The target is endoribonuclease YbeY from [Eubacterium] brachy, a member of a bacterial enzyme family involved in ribosomal RNA maturation.

Target sequence: MIRIITNIEVAQDKKAFQNFDIDGEIKNKMDAIVEEALIQEGVAVEIIQSKHIELELSFSMVTEDCIRRINEEFRNVDKVTDVLSFPQYEDIDEVRTEIKKTMQNGWSNENVNEASCAFKVPIFIGDVIICYDVIKKQAEEFGHSLEREFLYLFTHSVCHLLGHDHMEEEEKIHMRKKEESIMNVIDVSRKL

The site spans several strands, neighboring loops and parts of helices, mixing aromatic and charged side chains. A 64-residue minibinder meets it with two helices.

Starting binder: MSEEKRRRLEELIDYLRFIIIRYGELFEQHPPSSERYFLAMRHFRRIVREILLKIRDVLSSDDQ

Computed backbone of the complex, before any changes:
């Protein structure tokens, strides 16, 4: 199963955060993005939906000052940015290897009892950090909805967490096609 | 202590041991100054805290 650990820091404009429904409809779309991204990377649906494995990421919505400090501390860049992502694994092959180890050598429920199997084996893929004030300004400046801007950036970040290794030009084109494919699937699924 | 309560505690302790071993291997693969070590340590601390809270809850529950 997928678990997004959501952390929302106090924004200077708390009313804007309250209108951004990250605990409702947008949360469902974020879950669907992560699921679809994993499917496109060749992770079997049965594993993604398994009650024994929890594929986790941490998501934080932060202020400009917060993301600048994080960017300086970990990337040596003293600038505000729209997003930072911090993958736990080098690429999707390492993620698949960790899943395989878990299925072979990990926590086995020899008593195959779904009701008592409250303990899921976590596989933490990393952190996504998005600056609310930046995406709000970008949405206003370009005439896009805030939701659309956020979901695209989140999709981009999830794809980066799963395949963030040094990318050649062909790989960048392939990644953009994956991002577009994911966005199209969630739009079709939600409209129907 | 009831058998059900003892069984749940044993499962939580076994799960905690598994988590410690799994993250111990991950920590050995990365320098302590690395970004991946830092991320792994944050995640490990969160999981251990969750397990310890569940152990406390089992210990404070009424025997059934």
């Amino acid at each position: 199963m997928i678990r997004i650990i959501t952390n929302i820091e106090v924004a200077q404009d708390k009313k804007a955060f309250q209108n951004f429904d990250i605990d409702g409809e947008i949360k469902n779309k974020m879950d669907a993005i992560v699921e679809e991204a994993l499917i496109q990377e060749g992770v079997a649906v049965e594993i993604i939906q398994s009650k024994h494995i929890e594929l986790e990421l941490s998501f934080s919505m932060v202020t400009e000052d917060c993301i600048r400090r994080i960017n300086e501390e970990f990337r040596n860049v003293d600038k505000v940015t729209d997003v930072l992502s911090f993958p736990q694994y080098e690429d999707i092959d390492e993620v698949r290897t960790e899943i395989k180890k878990t299925m072979q050598n990990g926590w086995s429920n020899e008593n195959v009892n779904e009701a008592s199997c409250a303990f899921k084996v976590p596989i933490f893929i990393g952190d996504v950090i998005i600056c609310y004030d930046v995406i709000k300004k970008q949405a206003e400046e370009f005439g896009h909805s805030l939701e659309r801007e956020f979901l695209y950036l989140f999709t981009h970040s999830v794809c980066h967490l799963l395949g963030h290794d040094h990318m050649e030009e062909e790989e960048k084109i392939h990644m953009r096609k994956k991002e577009e494919s994911i966005m199209n699937v969630i739009d079709v699924s939600r409209k129907l | 202590m009831s058998e059900e309560k003892r069984r749940r505690l044993e499962e939580l302790i076994d799960y905690l041991r598994f988590i410690i071993i799994r993250y111990g291997e991950l920590f050995e693969q990365h320098p302590p100054s690395s970004e991946r070590y830092f991320l792994a340590m944050r995640h490990f601390r969160r999981i251990v805290r969750e397990i310890l809270l569940k152990i406390r809850d089992v210990l404070s529950s009424d025997d059934q």

All structures here are modeled, and the effects on binding are estimates that no experiment has tested. Every edit is to the binder, and each design is compared with the baseline, the best design so far.

## Design 1

Glu11Asp, Ala40Val and Arg42Phe give a predicted loss. In the baseline, Glu11 on helix 1 rests against the target's Phe119. On helix 2, the Ala40 backbone hydrogen-bonds to target Gln88, and Arg42 forms a salt bridge with target Asp127, which phenylalanine cannot do. The variant has no reliable pose, so its contacts are unknown.

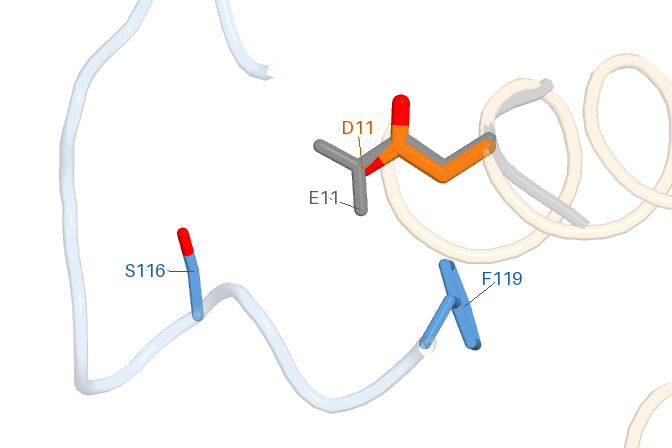
Glu11Asp, overlaid on the baseline pose near target Ser116 and Phe119, with the old side chain gray, the new one orange and target residues blue. Dashes in these pictures mark polar contacts in a single prediction; the discussion ignores those that don't recur across predictions.

## Design 2

Glu11Trp, Arg22Phe and His43Tyr also bring a predicted loss, with placement again uncertain. Arg22 on helix 1 normally pairs with the target's Glu98 and hydrogen-bonds to its Thr102, and a phenyl ring can replace neither bond. The other edits enlarge side chains lying against target Phe119 and Phe124.

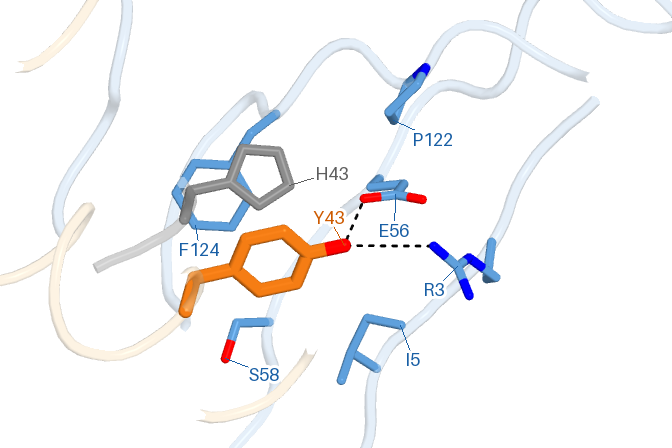
His43Tyr with target Glu56, Pro122 and Phe124.

## Design 3

The prediction for Glu35Leu with Ile47Leu, both on helix 2, is a loss. Leucine cannot keep Glu35's salt bridge to target Arg75, and it changes the branching of the side chain that meets target Pro122. With no dependable pose, either could be responsible.

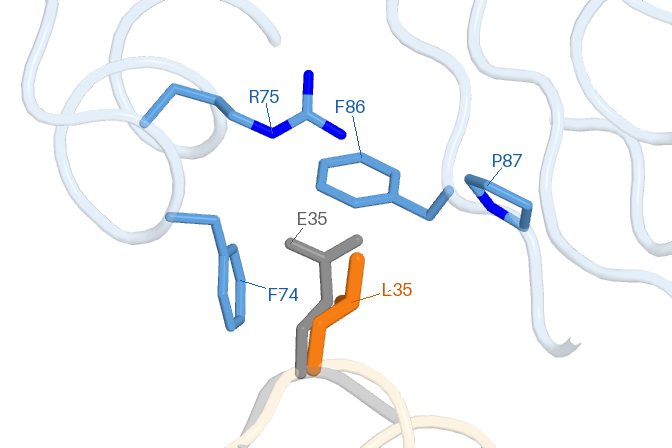
Glu35Leu, overlaid on the baseline pose, with target Phe74, Arg75 and Phe86.

## Design 4

Phe18Val, Arg46Asn and Ile47Thr produce a predicted loss and no convincing pose. Phe18 on helix 1 covers the target's Gly106, Trp107 and Val121, while Arg46 on helix 2 touches its Ile5 and pairs with its Glu56. All three replacements are smaller, which may leave too little contact.

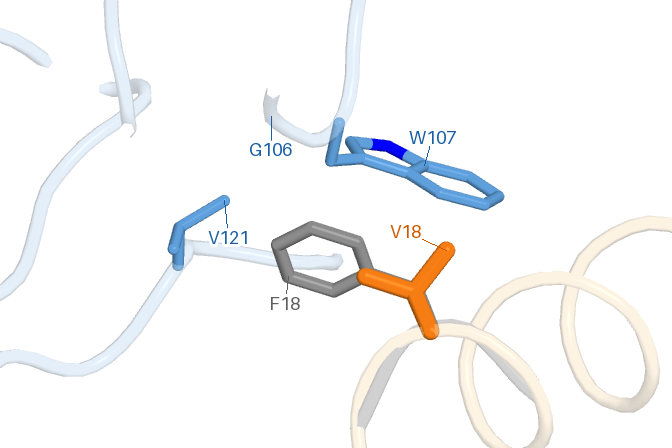
Phe18Val, overlaid on the baseline pose, with target Gly106, Trp107 and Val121.

## Design 5

Combining Glu11Asp, Arg46Asn and Ile47Leu leads to a predicted loss, again without a settled pose. Removing the charge at 46 should relieve repulsion from the target's nearby Arg3, but it also sacrifices the salt bridge to target Glu56.

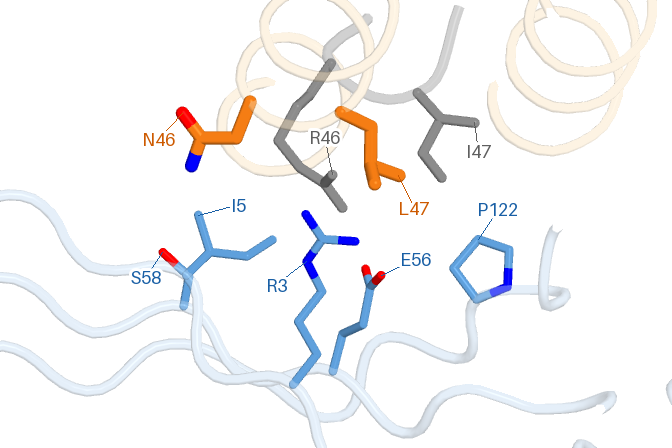
Arg46Asn and Ile47Leu with target Arg3, Ile5, Glu56 and Pro122.

## Design 6

Arg22Ile, Arg42Met and Glu50Arg amount to a predicted loss. The original residues form salt bridges with the target's Glu98, Asp127 and Arg3, respectively. Two charges vanish and the third, on helix 2, is reversed to match its partner's, plausibly explaining why no trustworthy pose emerges.

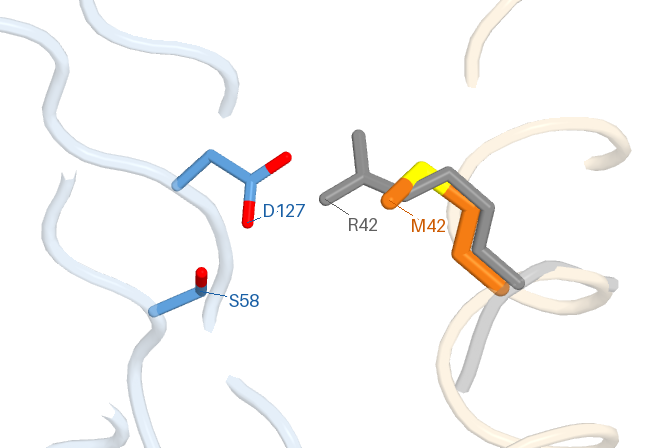
Arg42Met, overlaid on the baseline pose, with target Ser58 and Asp127.

## Design 7

With Phe18Glu, Arg36Phe and Phe38Trp, a loss is predicted and the pose is unresolved. Glutamate brings charge to the ring's place beside target Trp107. On helix 2, position 36 gives up its pairing with target Glu90, and position 38 presents a larger ring to target Phe74.

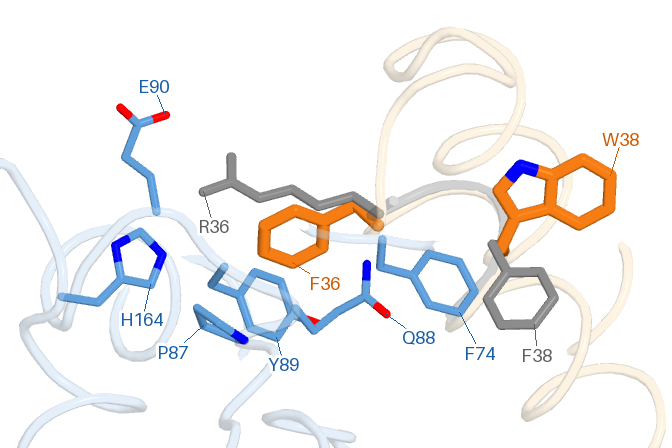
Arg36Phe and Phe38Trp, overlaid on the baseline pose, with target Phe74, Gln88 and Glu90.

## Design 8

Arg22Thr and Arg46His yield a predicted loss, with no firm placement. Both replacements are polar, but short and largely uncharged, so they probably cannot sustain the links to the target's Glu98 and Glu56.

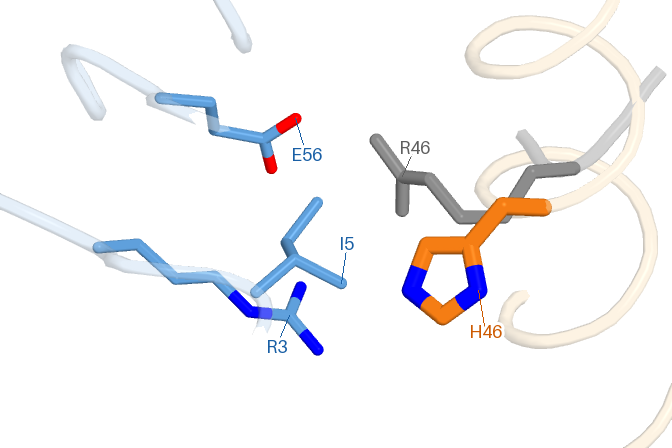
Arg46His with target Arg3, Ile5 and Glu56.

## Design 9

Leu12Ala, Tyr15Phe and Leu26Arg, all on helix 1, give a large predicted gain. Leu26 had no steady target contact. Arg26 reaches the target's Gln88 and Tyr89, hydrogen-bonds to the Gln88 backbone and pairs with Glu94, a good use of a long, charged side chain.

Phe15 lacks tyrosine's hydrogen bond to the target's Lys120 backbone, but lies against Lys120 and Val121 as well as Trp107 and Phe119. Ala12 still touches target Phe119, now joined by the binder's Lys54. The edits' contributions cannot be separated, and all three enter the baseline.

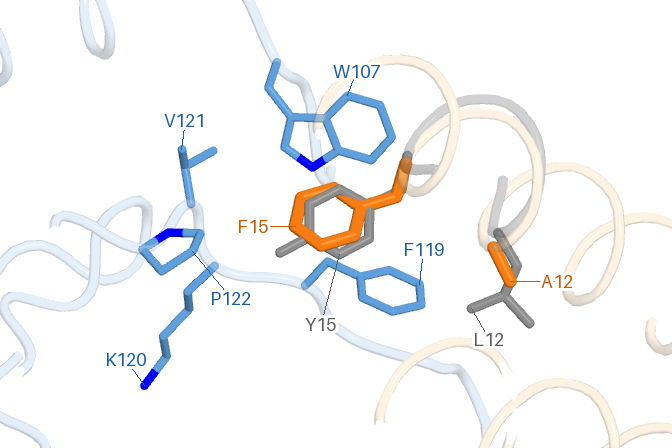
Tyr15Phe and Leu12Ala with target Trp107, Phe119, Lys120 and Val121.

## Design 10

Glu35Gln and Leu39Phe add a predicted gain. Gln35 exchanges the salt bridge to target Arg75 for contact with target Phe74, including a backbone hydrogen bond. Phe39, on helix 2, meets the target's Phe74, Phe86 and Asp127, where leucine met Phe86 and Gln88.

The binder's Arg26 adds a hydrogen bond to target Gln88, while Ala40 loses its own and Arg42 loses its salt bridge. Better aromatic packing may outweigh those costs. Both edits are kept.

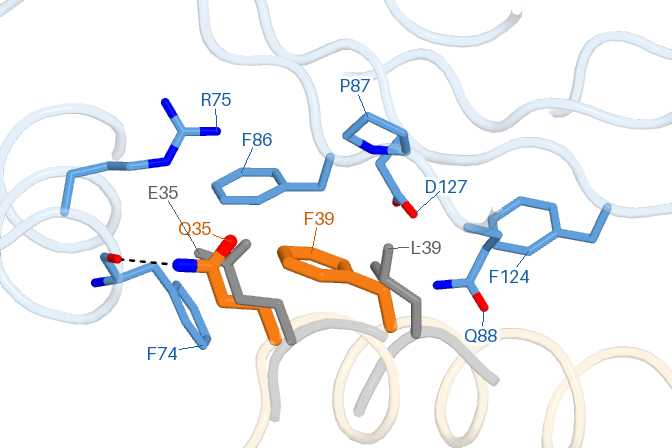
Leu39Phe and Glu35Gln with target Phe74, Arg75, Phe86 and Asp127.

## Design 11

Arg7Gln with Arg36Asp results in a predicted loss. Arg7 on helix 1 only grazed target Asn113, and glutamine makes no lasting contact. Asp36 keeps the backbone hydrogen bond to target Gln88 but loses the packing against it, and the binder's Gln35 loses its hydrogen bond. Negative charge may also be unwelcome near target Glu90.

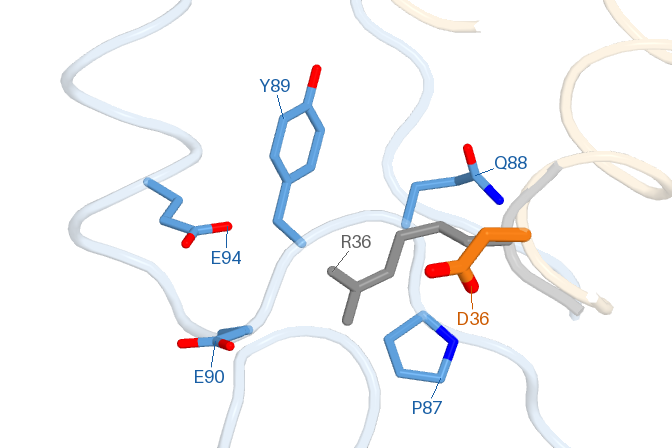
Arg36Asp with target Gln88, Glu90 and Glu94.

## Design 12

A predicted loss follows from Glu11Arg, Phe15Tyr and Arg22His. Arg11 shifts a backbone hydrogen bond from the target's Cys117 to its Ser108. Tyr15 regains the bond to target Lys120 but leaves Val121. His22 touches Val121 instead of bonding to target Glu98 and Thr102, a plausible cost, though not an isolated one.

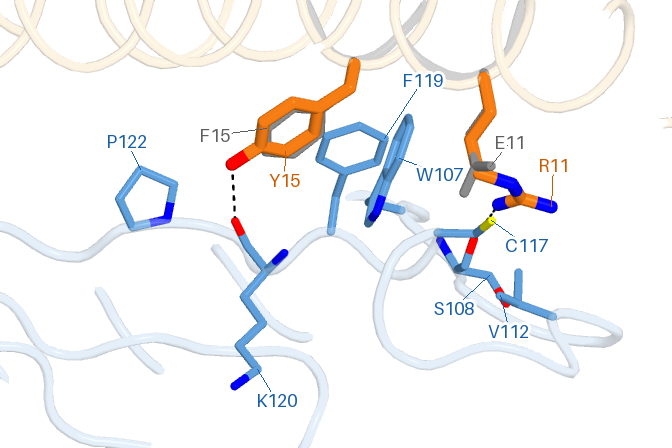
Glu11Arg and Phe15Tyr with target Ser108, Cys117, Phe119 and Lys120.

## Design 13

Arg22Lys, Phe38Arg and Phe39Leu come out as a predicted loss. Lys22 preserves the salt bridge to target Glu98 but not the hydrogen bond to Thr102, suggesting that charge is only part of arginine's role. Arg38 still touches target Phe74, whereas Leu39 retains only target Phe86. The binder's Arg26 also drops a hydrogen bond to target Gln88.

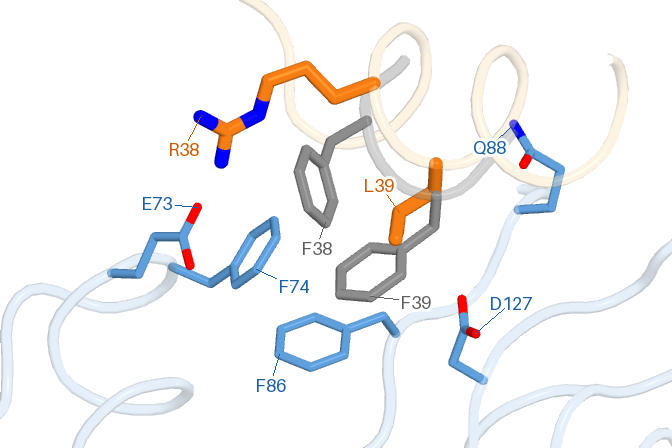
Phe39Leu and Phe38Arg with target Phe74, Phe86 and Asp127.

## Design 14

Gln35Thr, Arg36Lys and His43Asp, all on helix 2, deliver a predicted gain. Thr35 stays against the target's Phe74 and Phe86 without glutamine's hydrogen bond. Lys36 keeps the contacts with target Gln88 and adds Tyr89 and a salt bridge to Glu90.

Asp43 still touches target Phe124 but sits near the like-charged Glu56, hardly an obvious benefit. Meanwhile, the binder's Arg42 recovers its bridge to target Asp127 and hydrogen-bonds to Ser58. The added bonds may account for the gain, and all three edits carry forward.

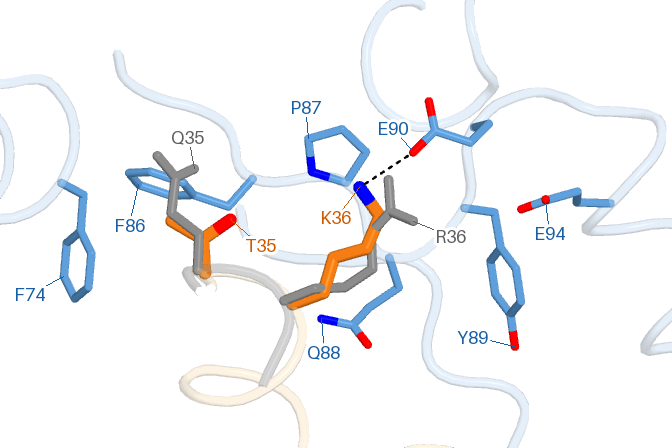
Arg36Lys and Gln35Thr with target Phe74, Phe86, Tyr89 and Glu90.

## Design 15

Phe15Val, Phe18Lys and Lys54Met cause a large predicted loss. Val15 retains only target Val121, Lys18 scarcely reaches target Trp107, and Met54 on helix 2 leaves target Phe119. The pose shifts, and the binder's Arg26 and Arg42 lose hydrogen bonds. The two rings probably help hold the whole binder in position.

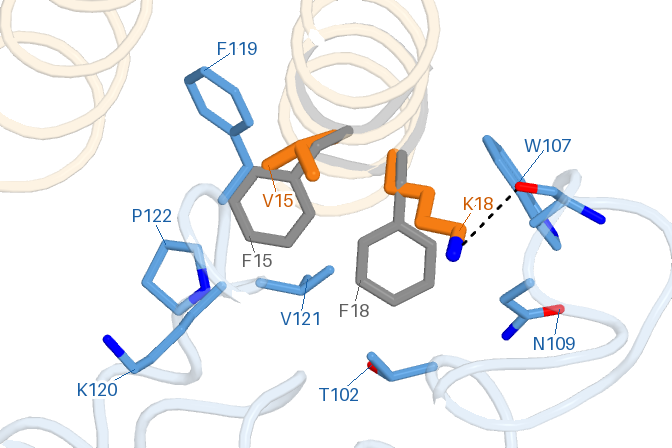
Phe15Val and Phe18Lys, with the baseline overlaid on the new pose, near target Trp107, Phe119 and Val121.

## Design 16

For Arg22Tyr with Ala40Leu, the predicted loss is large and no credible pose remains. Tyrosine cannot form the salt bridge to target Glu98. Ala40 only brushes the target's Gln88 and Phe124, but there may still be too little room for leucine.

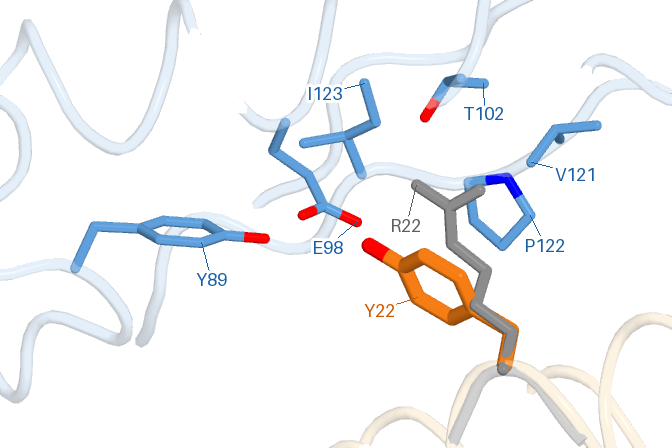
Arg22Tyr, overlaid on the baseline pose, with target Glu98, Thr102 and Val121.

## Design 17

Glu25Ala, Phe39Val and Arg46Leu together make a large predicted loss, leaving placement uncertain. They remove the charges that pair helix 1 with target Lys101 and helix 2 with target Glu56. Valine also offers much less surface to the target's Phe74 and Phe86.

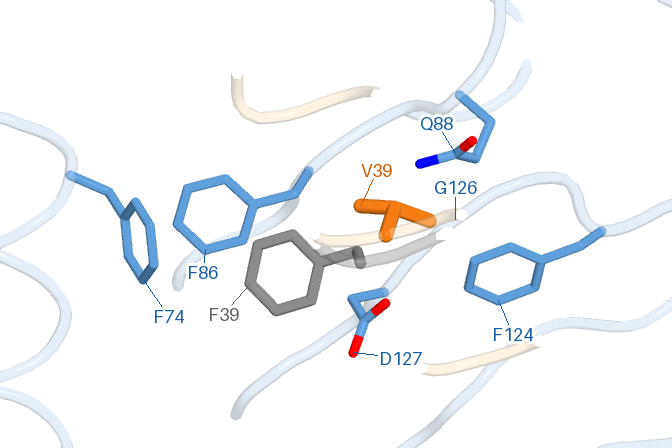
Phe39Val, overlaid on the baseline pose, with target Phe74, Phe86 and Asp127.

## Design 18

Ser33Gly and Phe38Val leave predicted binding essentially unchanged. Gly33, in the loop between the helices, skims target Phe74, where serine had no steady contact. Val38 maintains contact with that same ring, suggesting that position 38 need not be aromatic. The baseline stays.

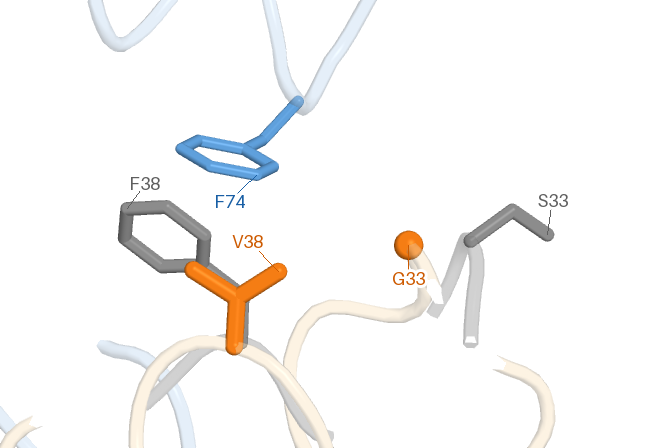
Phe38Val and Ser33Gly with target Phe74.

## What the predictions favor

Design 14 is the best overall, with a confidently modeled interface and a large predicted gain over the start. It carries Leu12Ala, Tyr15Phe, Leu26Arg, Glu35Thr, Arg36Lys, Leu39Phe and His43Asp.

Final binder: MSEEKRRRLEEAIDFLRFIIIRYGERFEQHPPSSTKYFFAMRDFRRIVREILLKIRDVLSSDDQ

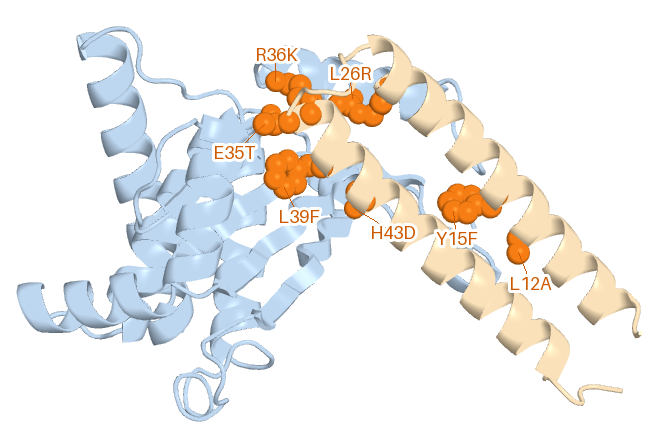
The final complex, with the target pale blue, the binder pale orange and side chains that differ from the start as orange spheres.

Because edits always come in groups, preferences at single positions are inferences. The predictions favor aromatic cover on two patches: binder Phe15 and Phe18 on the target's Trp107–Val121 surface, and binder Phe39 against its Phe74 and Phe86. Binder Ile47 supplies nonpolar contact with target Pro122.

Around these, the predictions favor long, positive side chains: Arg22 for the target's Glu98 and Thr102, Arg26 for its Gln88 and Tyr89, Lys36 for its Glu90, Arg42 for its Asp127 and Arg46 for its Glu56. Binder Glu25 and Glu50 complement target Lys101 and Arg3. Smaller side chains appear acceptable at binder positions 12, 35 and 38.

The changes to avoid are those that accompany predicted losses: replacing Arg22 or Arg46, removing the rings at 15, 18 or 39, enlarging Ala40, and placing an acid at 36.